Side chain changes in a nanobody against a Shewanella antitoxin domain

The target is the antitoxin Xre/MbcA/ParS toxin-binding domain-containing protein from Shewanella.

Target sequence: MTKFYGDTIRLSFHKSHLFLVVITILRTFLKWRQLIMVTEAPSASELFRRACDIYDGDLVLAEQLFNSNIPALGNRKPNELLSSPDGRRLLDDLLLKIEYGEFS

Starting nanobody (VHH), numbered sequentially along the chain: DVQLQESGGGSVQAGGSLTLSCTASGLVKNIIAMGWYRQAPGKERELIATILYPGSILYKDSVQGRFIITRDNTGDNTKSTVTLQMNRLKPEDTAVYYCNTEAVTRKEPTWGQGTRVTVSS

Here is the predicted structure of the unmutated complex.
Amino acid sequence: MTKFYGDTIRLSFHKSHLFLVVITILRTFLKWRQLIMVTEAPSASELFRRACDIYDGDLVLAEQLFNSNIPALGNRKPNELLSSPDGRRLLDDLLLKIEYGEFS
Amino acid sequence: DVQLQESGGGSVQAGGSLTLSCTASGLVKNIIAMGWYRQAPGKERELIATILYPGSILYKDSVQGRFIITRDNTGDNTKSTVTLQMNRLKPEDTAVYYCNTEAVTRKEPTWGQGTRVTVSS
Repeated sequence: MTKFYGDTIRLSFHKSHLFLVVITILRTFLKWRQLIMVTEAPSASELFRRACDIYDGDLVLAEQLFNSNIPALGNRKPNELLSSPDGRRLLDDLLLKIEYGEFS
Repeated sequence: DVQLQESGGGSVQAGGSLTLSCTASGLVKNIIAMGWYRQAPGKERELIATILYPGSILYKDSVQGRFIITRDNTGDNTKSTVTLQMNRLKPEDTAVYYCNTEAVTRKEPTWGQGTRVTVSS
């Protein structure tokens, strides 16, 4: 019995076990790689550049944002978050939300 | 276009001090970060100190309190100079130090030619 390209699971019980083991290993490896990528925070200059891009290259407006107390950041300034990776990840999330219009 | 000119560096005994200087010329109004990276043999280049527009200063933890970065822009906006004062130098500070600038555009950073710093025990 021949199967079409998209259904490799039905090829063999022995091949199915090897295929499932490989898929499990690949899923674990990909999850591990994604976890590593998530723990890498953008640099402070990358975050400031993104703020500048949000304001169409206006450095003064980006600076004003970074020196403003932001309620979504627990009333902290973005400048206060630049020294730690967790702070930079939090600021990255804020900037994405601002860029896509989720804050008024 | 930005061009970088580095000066300073050299050899010093542990506990000593050195000063590095970097002057950017050209389109300096677009610079959003200016500072220093270093690279020891066999290691990746690492950020040491940077000044962000409009004045935020970041240091690598191991140099904070020992290194001081300052920035001086001349009044005609054609040059920007940063200075790295390195105090209480340790043998582990031995590396090639690179001046680095980043512009508001997404282009690659501009790098200086590198300045050797050697700290002997």

All structures here are computed, and every gain or loss in binding is a prediction, not a measurement.

R106K/K107R, in the nanobody's CDR3, is predicted to boost binding greatly over the starting design. The old R106 only grazes target R49, whereas K106 forms a backbone hydrogen bond with it. Position 107 goes from no steady contact to a light touch on the same arginine. The swap preserves charge, so the gain may come from how the loop settles around R49, though neither change can be credited alone. This candidate becomes the baseline, the best design so far and the one to which further changes are made.

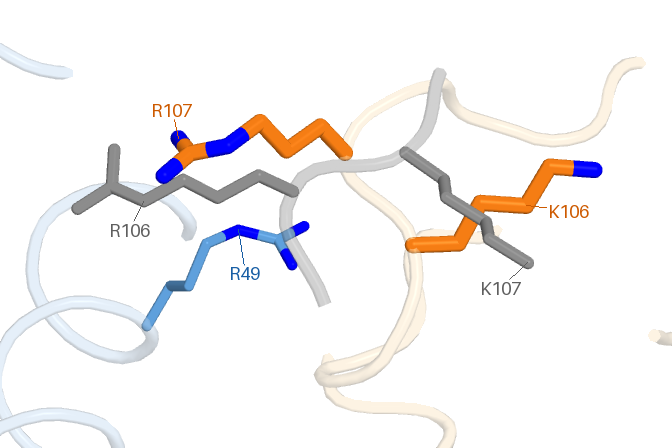
R106K/K107R near target R49, with the old binder laid onto the new pose, old side chains in gray, new ones in orange and target residues in blue. Dashes in these pictures mark polar contacts in a single prediction; a bond that most other predictions lack is treated as absent in the text.

S56A, in CDR2, comes out ahead in the prediction. The serine's hydrogen bond to target N79 gives way to simple packing by alanine. Nearby, nanobody P54 now also rests against N79 and gains backbone hydrogen bonds to target N67 and N79. Removing the hydroxyl plausibly lets the loop seat better against these asparagines, so giving up a hydrogen bond can pay when a neighbor benefits. S56A joins the baseline.

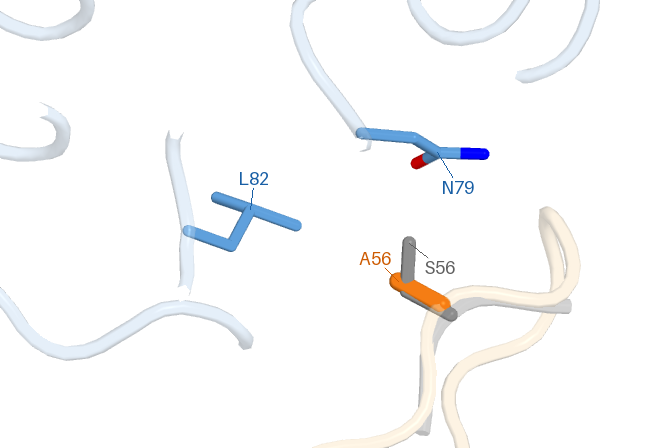
S56A, with target N79 and L82.

I31R/R107L, which alters CDR1 and CDR3 together, is strongly disfavored by the calculation. Nanobody I31 lightly touches target L59, and R107 does the same with target R49, but neither replacement holds a steady contact. Nanobody I32 picks up packing against target S45, evidently without making up the difference. Such faint lost contacts do not explain so large a drop, and either change could be responsible. The baseline is unchanged.

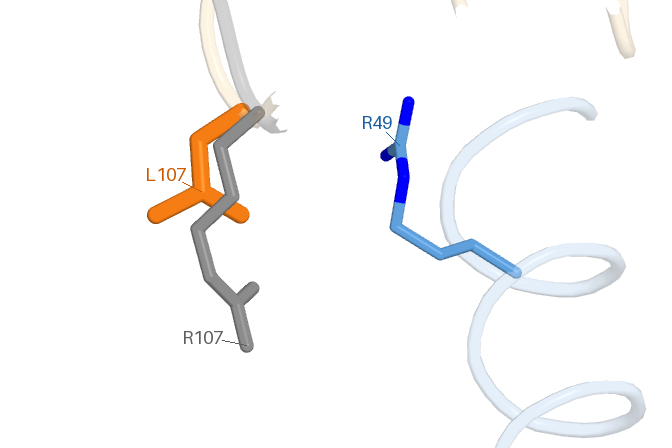
The R107L part of I31R/R107L, with target R49.

R107T leaves predicted binding about where it was. Threonine brushes target R49 just as the arginine does, despite being short and uncharged. That suggests position 107 needs neither length nor positive charge, although it does not tell us whether leucine was harmless there. With nothing gained, the baseline keeps R107.

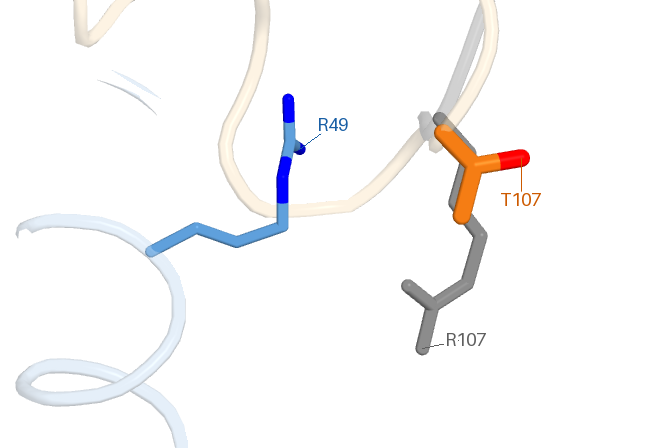
R107T, with target R49.

With G55A, in CDR2, the modelled interface deteriorates sharply. The glycine is only in glancing contact with target N79, and alanine has no steady contact at all. The larger loss is next door, where nanobody P54 gives up its packing against target F48 and F66 and its backbone hydrogen bond to N67. Glycine allows backbone angles that other residues find costly, so it probably supports the turn that presents position 54. G55 stays.

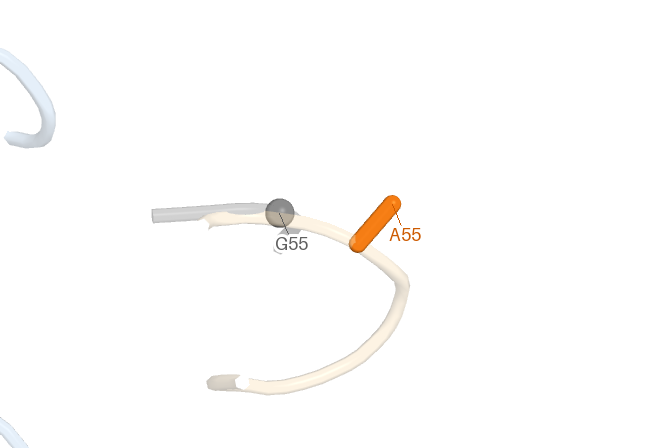
G55A, with no target residue close enough to be drawn.

V104A, in CDR3, makes little difference to the prediction. Valine sits against target C52 and L59 and makes a backbone hydrogen bond to R49, while alanine merely skims R49 and L59. A nonpolar branch looks well suited to that patch, and the contacts do not explain why trimming it costs so little. The baseline retains V104.

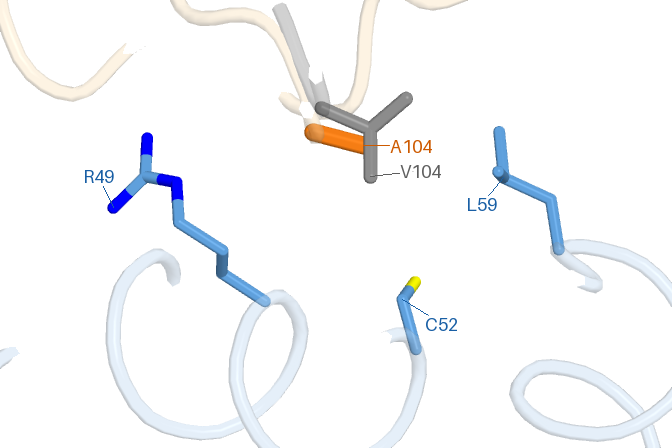
V104A, with target R49, C52 and L59.

P54K makes the nanobody much less likely to bind, by the model. This CDR2 proline nestles among target F48, E63, F66 and N79, with backbone hydrogen bonds to N67 and N79. Lysine keeps only packing against E63. A positive charge near a glutamate might look attractive, but no salt bridge appears, and the long side chain is probably too much for the space by the phenylalanines. The change is dropped.

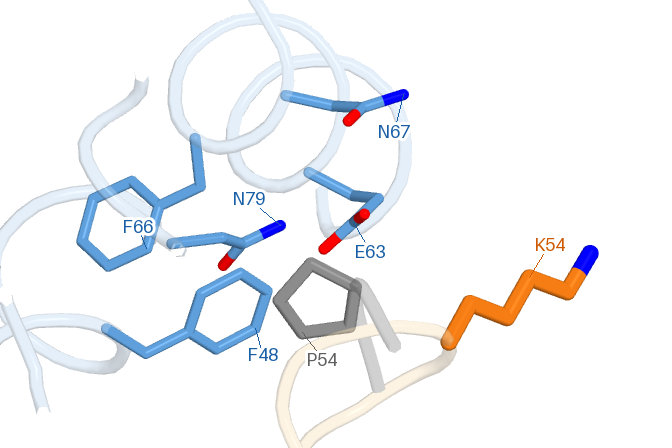
P54K, with target F48, E63, F66, N67 and N79.

Y53R, also in CDR2, comes out roughly level with the baseline. Tyrosine lies against target F48, L59 and E63, and arginine preserves that packing while adding a salt bridge to E63. Its long aliphatic stem can apparently stand in for the ring. The salt bridge brings no net predicted benefit, perhaps because stripping water from the charges offsets their attraction. Y53 is kept.

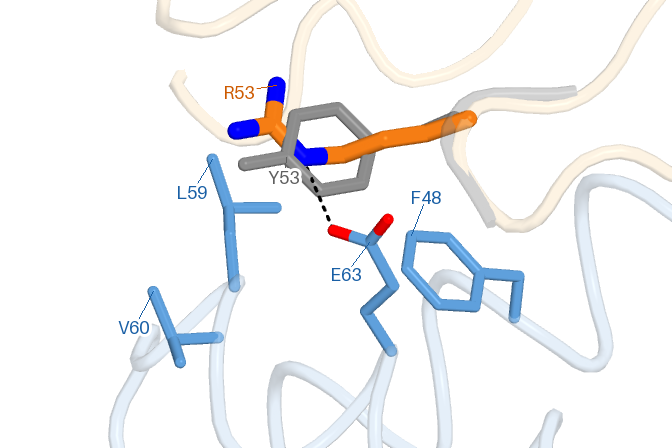
Y53R, with target F48, L59, V60 and E63.

L52R is predicted to diminish binding severely. The CDR2 leucine rests against target A44 and S45, small helical residues that let a side chain come close to the backbone. With arginine, the model cannot place the nanobody reliably, so there are no new contacts to interpret. A long, charged group is plausibly a poor match for this close-fitting spot. The baseline stands.

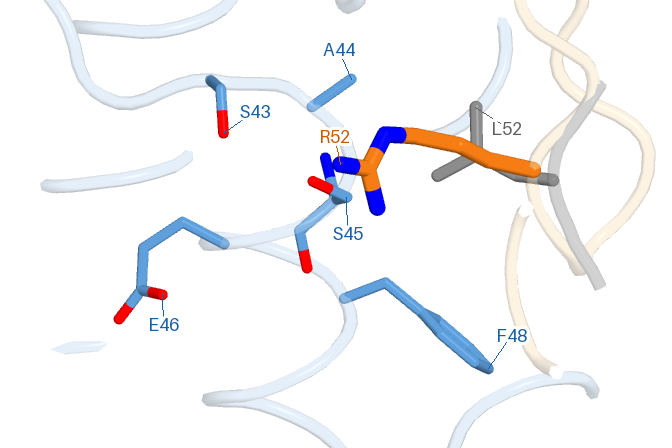
L52R laid onto the earlier design's pose, with target S43, A44, S45, E46 and F48.

L52F falls far behind in the prediction. Phenylalanine still meets target A44 and S45, and the nanobody even gains packing from I32 to target S45 and a hydrogen bond from Y53 to target E63. However, nanobody P54 loses its packing against target E63 and N79. The bigger ring seems to shift the loop, which suggests that shape matters here as well as hydrophobicity. Leucine remains.

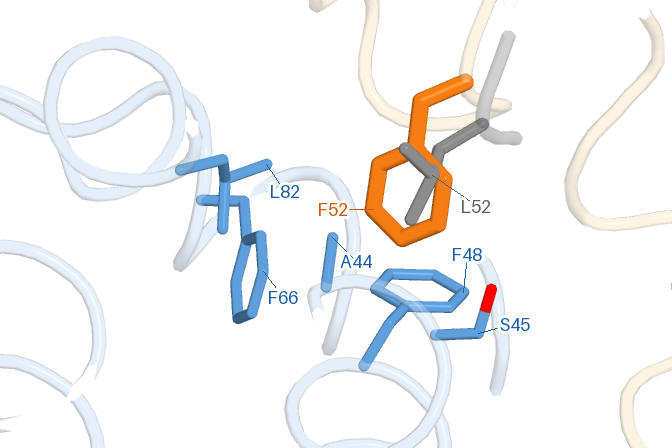
L52F, with target A44, S45, F48, F66 and L82.

The calculation heavily disfavors P54L. In place of the proline's close fit against target F48 and F66 and its backbone bonds to N67 and N79, the model finds no dependable binding arrangement. Leucine would ordinarily suit aromatic neighbors, so its bulk, or the loss of proline's backbone constraint, is the more likely problem. This candidate is set aside.

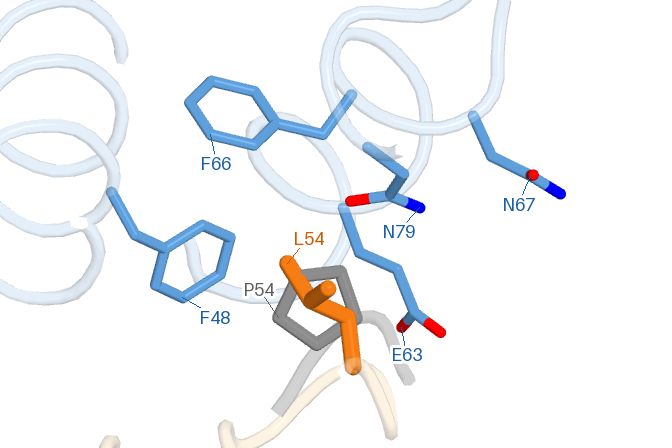
P54L, with target F48, E63, F66, N67 and N79.

With L52S, the nanobody is far less likely to bind, according to the model. Leucine's contact with target A44 and S45 has no clear successor, because the position of the whole nanobody becomes uncertain. Serine is probably too small and polar to fill the space. Taken with the arginine and phenylalanine candidates, this points to a need for a medium-sized aliphatic side chain, and L52 stays.

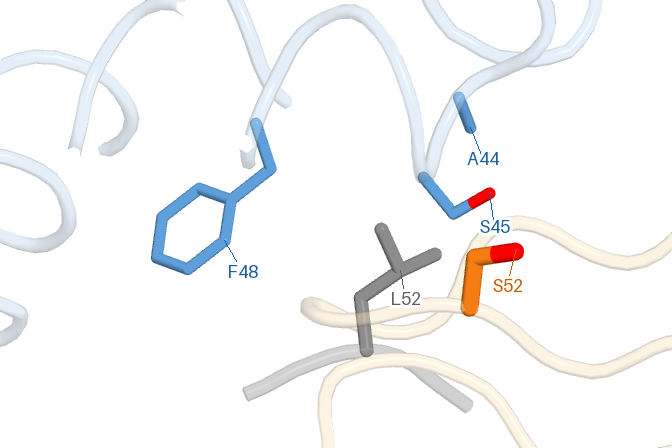
L52S, with target A44, S45 and F48.

P54A/L58Y, both in CDR2, is predicted to diminish binding by a wide margin. A54 retains only packing against target E63, losing the proline's contacts with the phenylalanines and asparagines. Nanobody L58 lies against target L82 and S83, whereas Y58 just brushes A44, L82 and R88. Nanobody V104 gains a contact with target G57, but CDR2 has loosened at both changed positions. The pairing prevents a verdict on either change alone, and neither is carried forward.

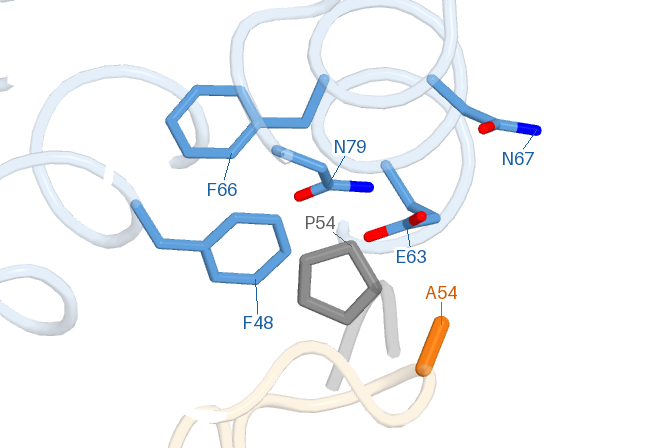
The P54A part of P54A/L58Y, with target F48, E63, F66, N67 and N79.

For L58F, the modelled interface deteriorates badly. Phenylalanine keeps the contact with target S83 but loses the leucine-to-leucine packing with L82. Nanobody P54 also loses target F66 and its backbone hydrogen bonds to N67 and N79. A rigid ring at 58 may therefore push the rest of CDR2 out of place. Something similar could have happened with tyrosine, another reason not to blame P54A for the previous result. L58 is retained.

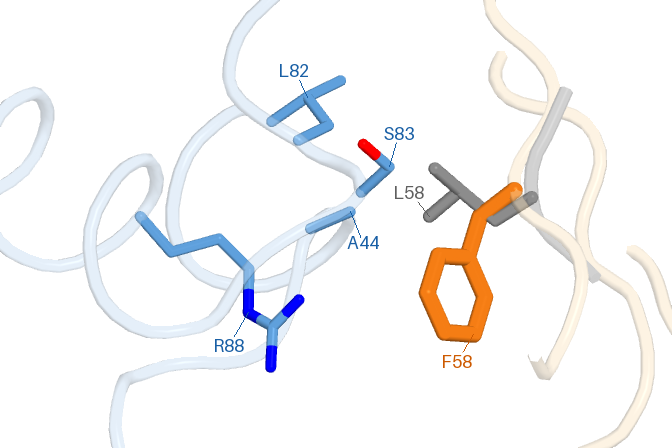
L58F, with target A44, L82, S83 and R88.

L58P comes out well behind the baseline in the prediction. Leucine's packing against target L82 and S83 dwindles to faint contact with A44 and L82. Proline has less reach and also restricts the backbone, and either could matter. Together with the aromatic candidates, this suggests that the patch suits leucine's particular length and shape. The baseline does not move.

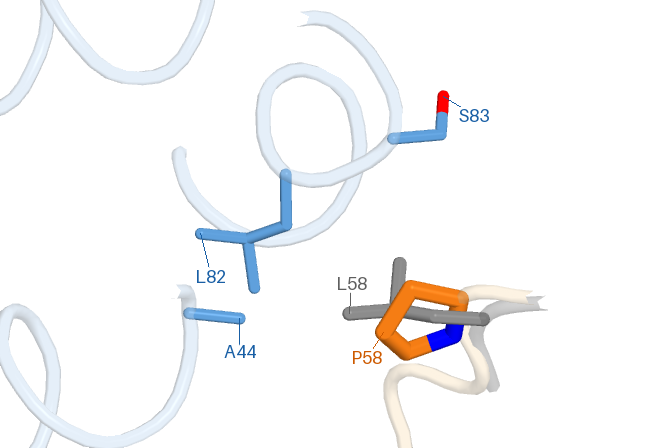
L58P, with target A44, L82 and S83.

E102D, in CDR3, is disfavored by the calculation, a clear loss though not a drastic one. Glutamate makes a hydrogen bond to target S45 and a salt bridge with R49, while aspartate keeps only the bond to S45. The charge is the same but the side chain is a methylene shorter, which apparently leaves it unable to serve both partners. E102 stays.

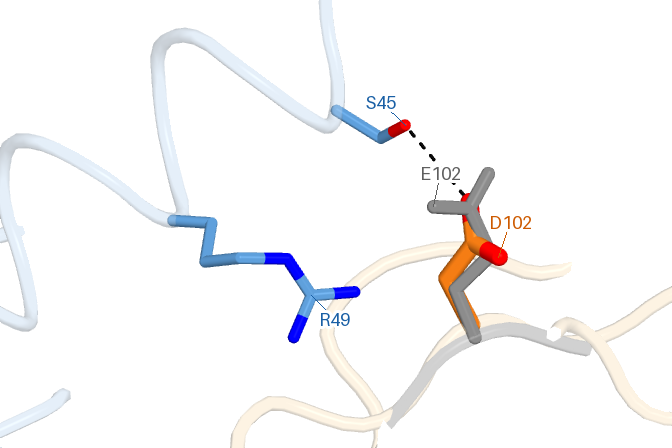
E102D, with target S45 and R49.

P54S is predicted to boost binding. Serine preserves the proline's packing against target F48 and F66 and its backbone hydrogen bonds to N67 and N79. It gives up packing with E63 and N79, but adds a side chain hydrogen bond to N79. So the proline ring is not essential, and a compact residue with a hydroxyl seems to suit a site bordered by both aromatic rings and amides. P54S enters the baseline.

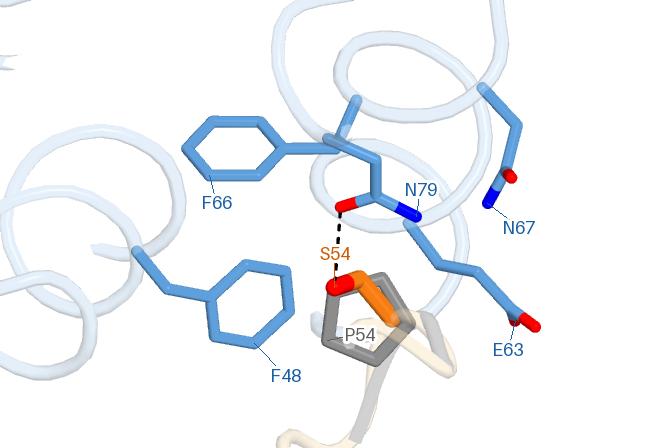
P54S, with target F48, E63, F66, N67 and N79.

S54R makes binding much less likely, by the model. The serine's contacts with target F48, F66, N67 and N79 all disappear, and arginine is left resting against E63 with no salt bridge. This echoes lysine and, along with leucine, suggests that the site has little room for a large side chain, charged or not. The baseline keeps S54.

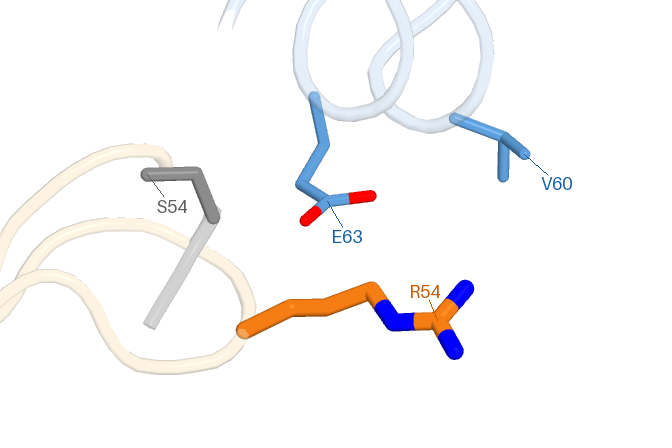
S54R, with the old binder laid onto the new pose and target V60 and E63 drawn.

The best design overall carries P54S/S56A/R106K/K107R. It comes out far ahead of the starting nanobody in the prediction, and its modelled interface is confident.

Final sequence: DVQLQESGGGSVQAGGSLTLSCTASGLVKNIIAMGWYRQAPGKERELIATILYSGAILYKDSVQGRFIITRDNTGDNTKSTVTLQMNRLKPEDTAVYYCNTEAVTKREPTWGQGTRVTVSS

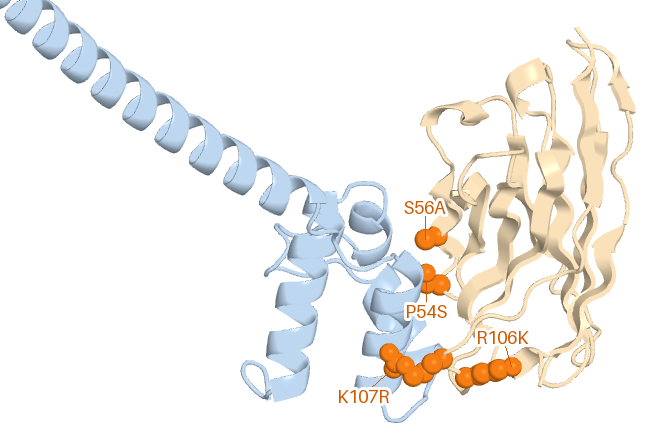
The whole final complex, with the target in pale blue, the nanobody in pale orange and the side chains that differ from the start as orange spheres.

What the predictions favor against this target is, above all, a closely fitted CDR2. Nanobody position 54 does best with a compact side chain that sits against target F48 and F66 while its backbone bonds to N67 and N79. Proline serves, and serine, which adds its own bond to N79, does better. Glycine is preferred to alanine at 55, and alanine to serine at 56. Leucine is favored both at 52, against target A44 and S45, and at 58, against target L82 and S83. Position 53 accepts either tyrosine or arginine across target F48, L59 and E63.

The other anchor is target R49. The predictions favor a glutamate at nanobody 102, long enough to engage both R49 and S45. In the final model, nanobody A103, V104 and K106 also make backbone hydrogen bonds to R49, and I32 in CDR1 lies against target F48, R49 and L59. There is some latitude at 104, which tolerates alanine, and at 107, which tolerates threonine.

The calculations argue against large side chains at 54, aromatic rings at 52 or 58, arginine or serine at 52, proline at 58, alanine at 55 and aspartate at 102. They also show no net reward for adding positive charge near target E63. Keeping CDR2 seated against the target's phenylalanines and asparagines appears to matter more than collecting extra contacts around it.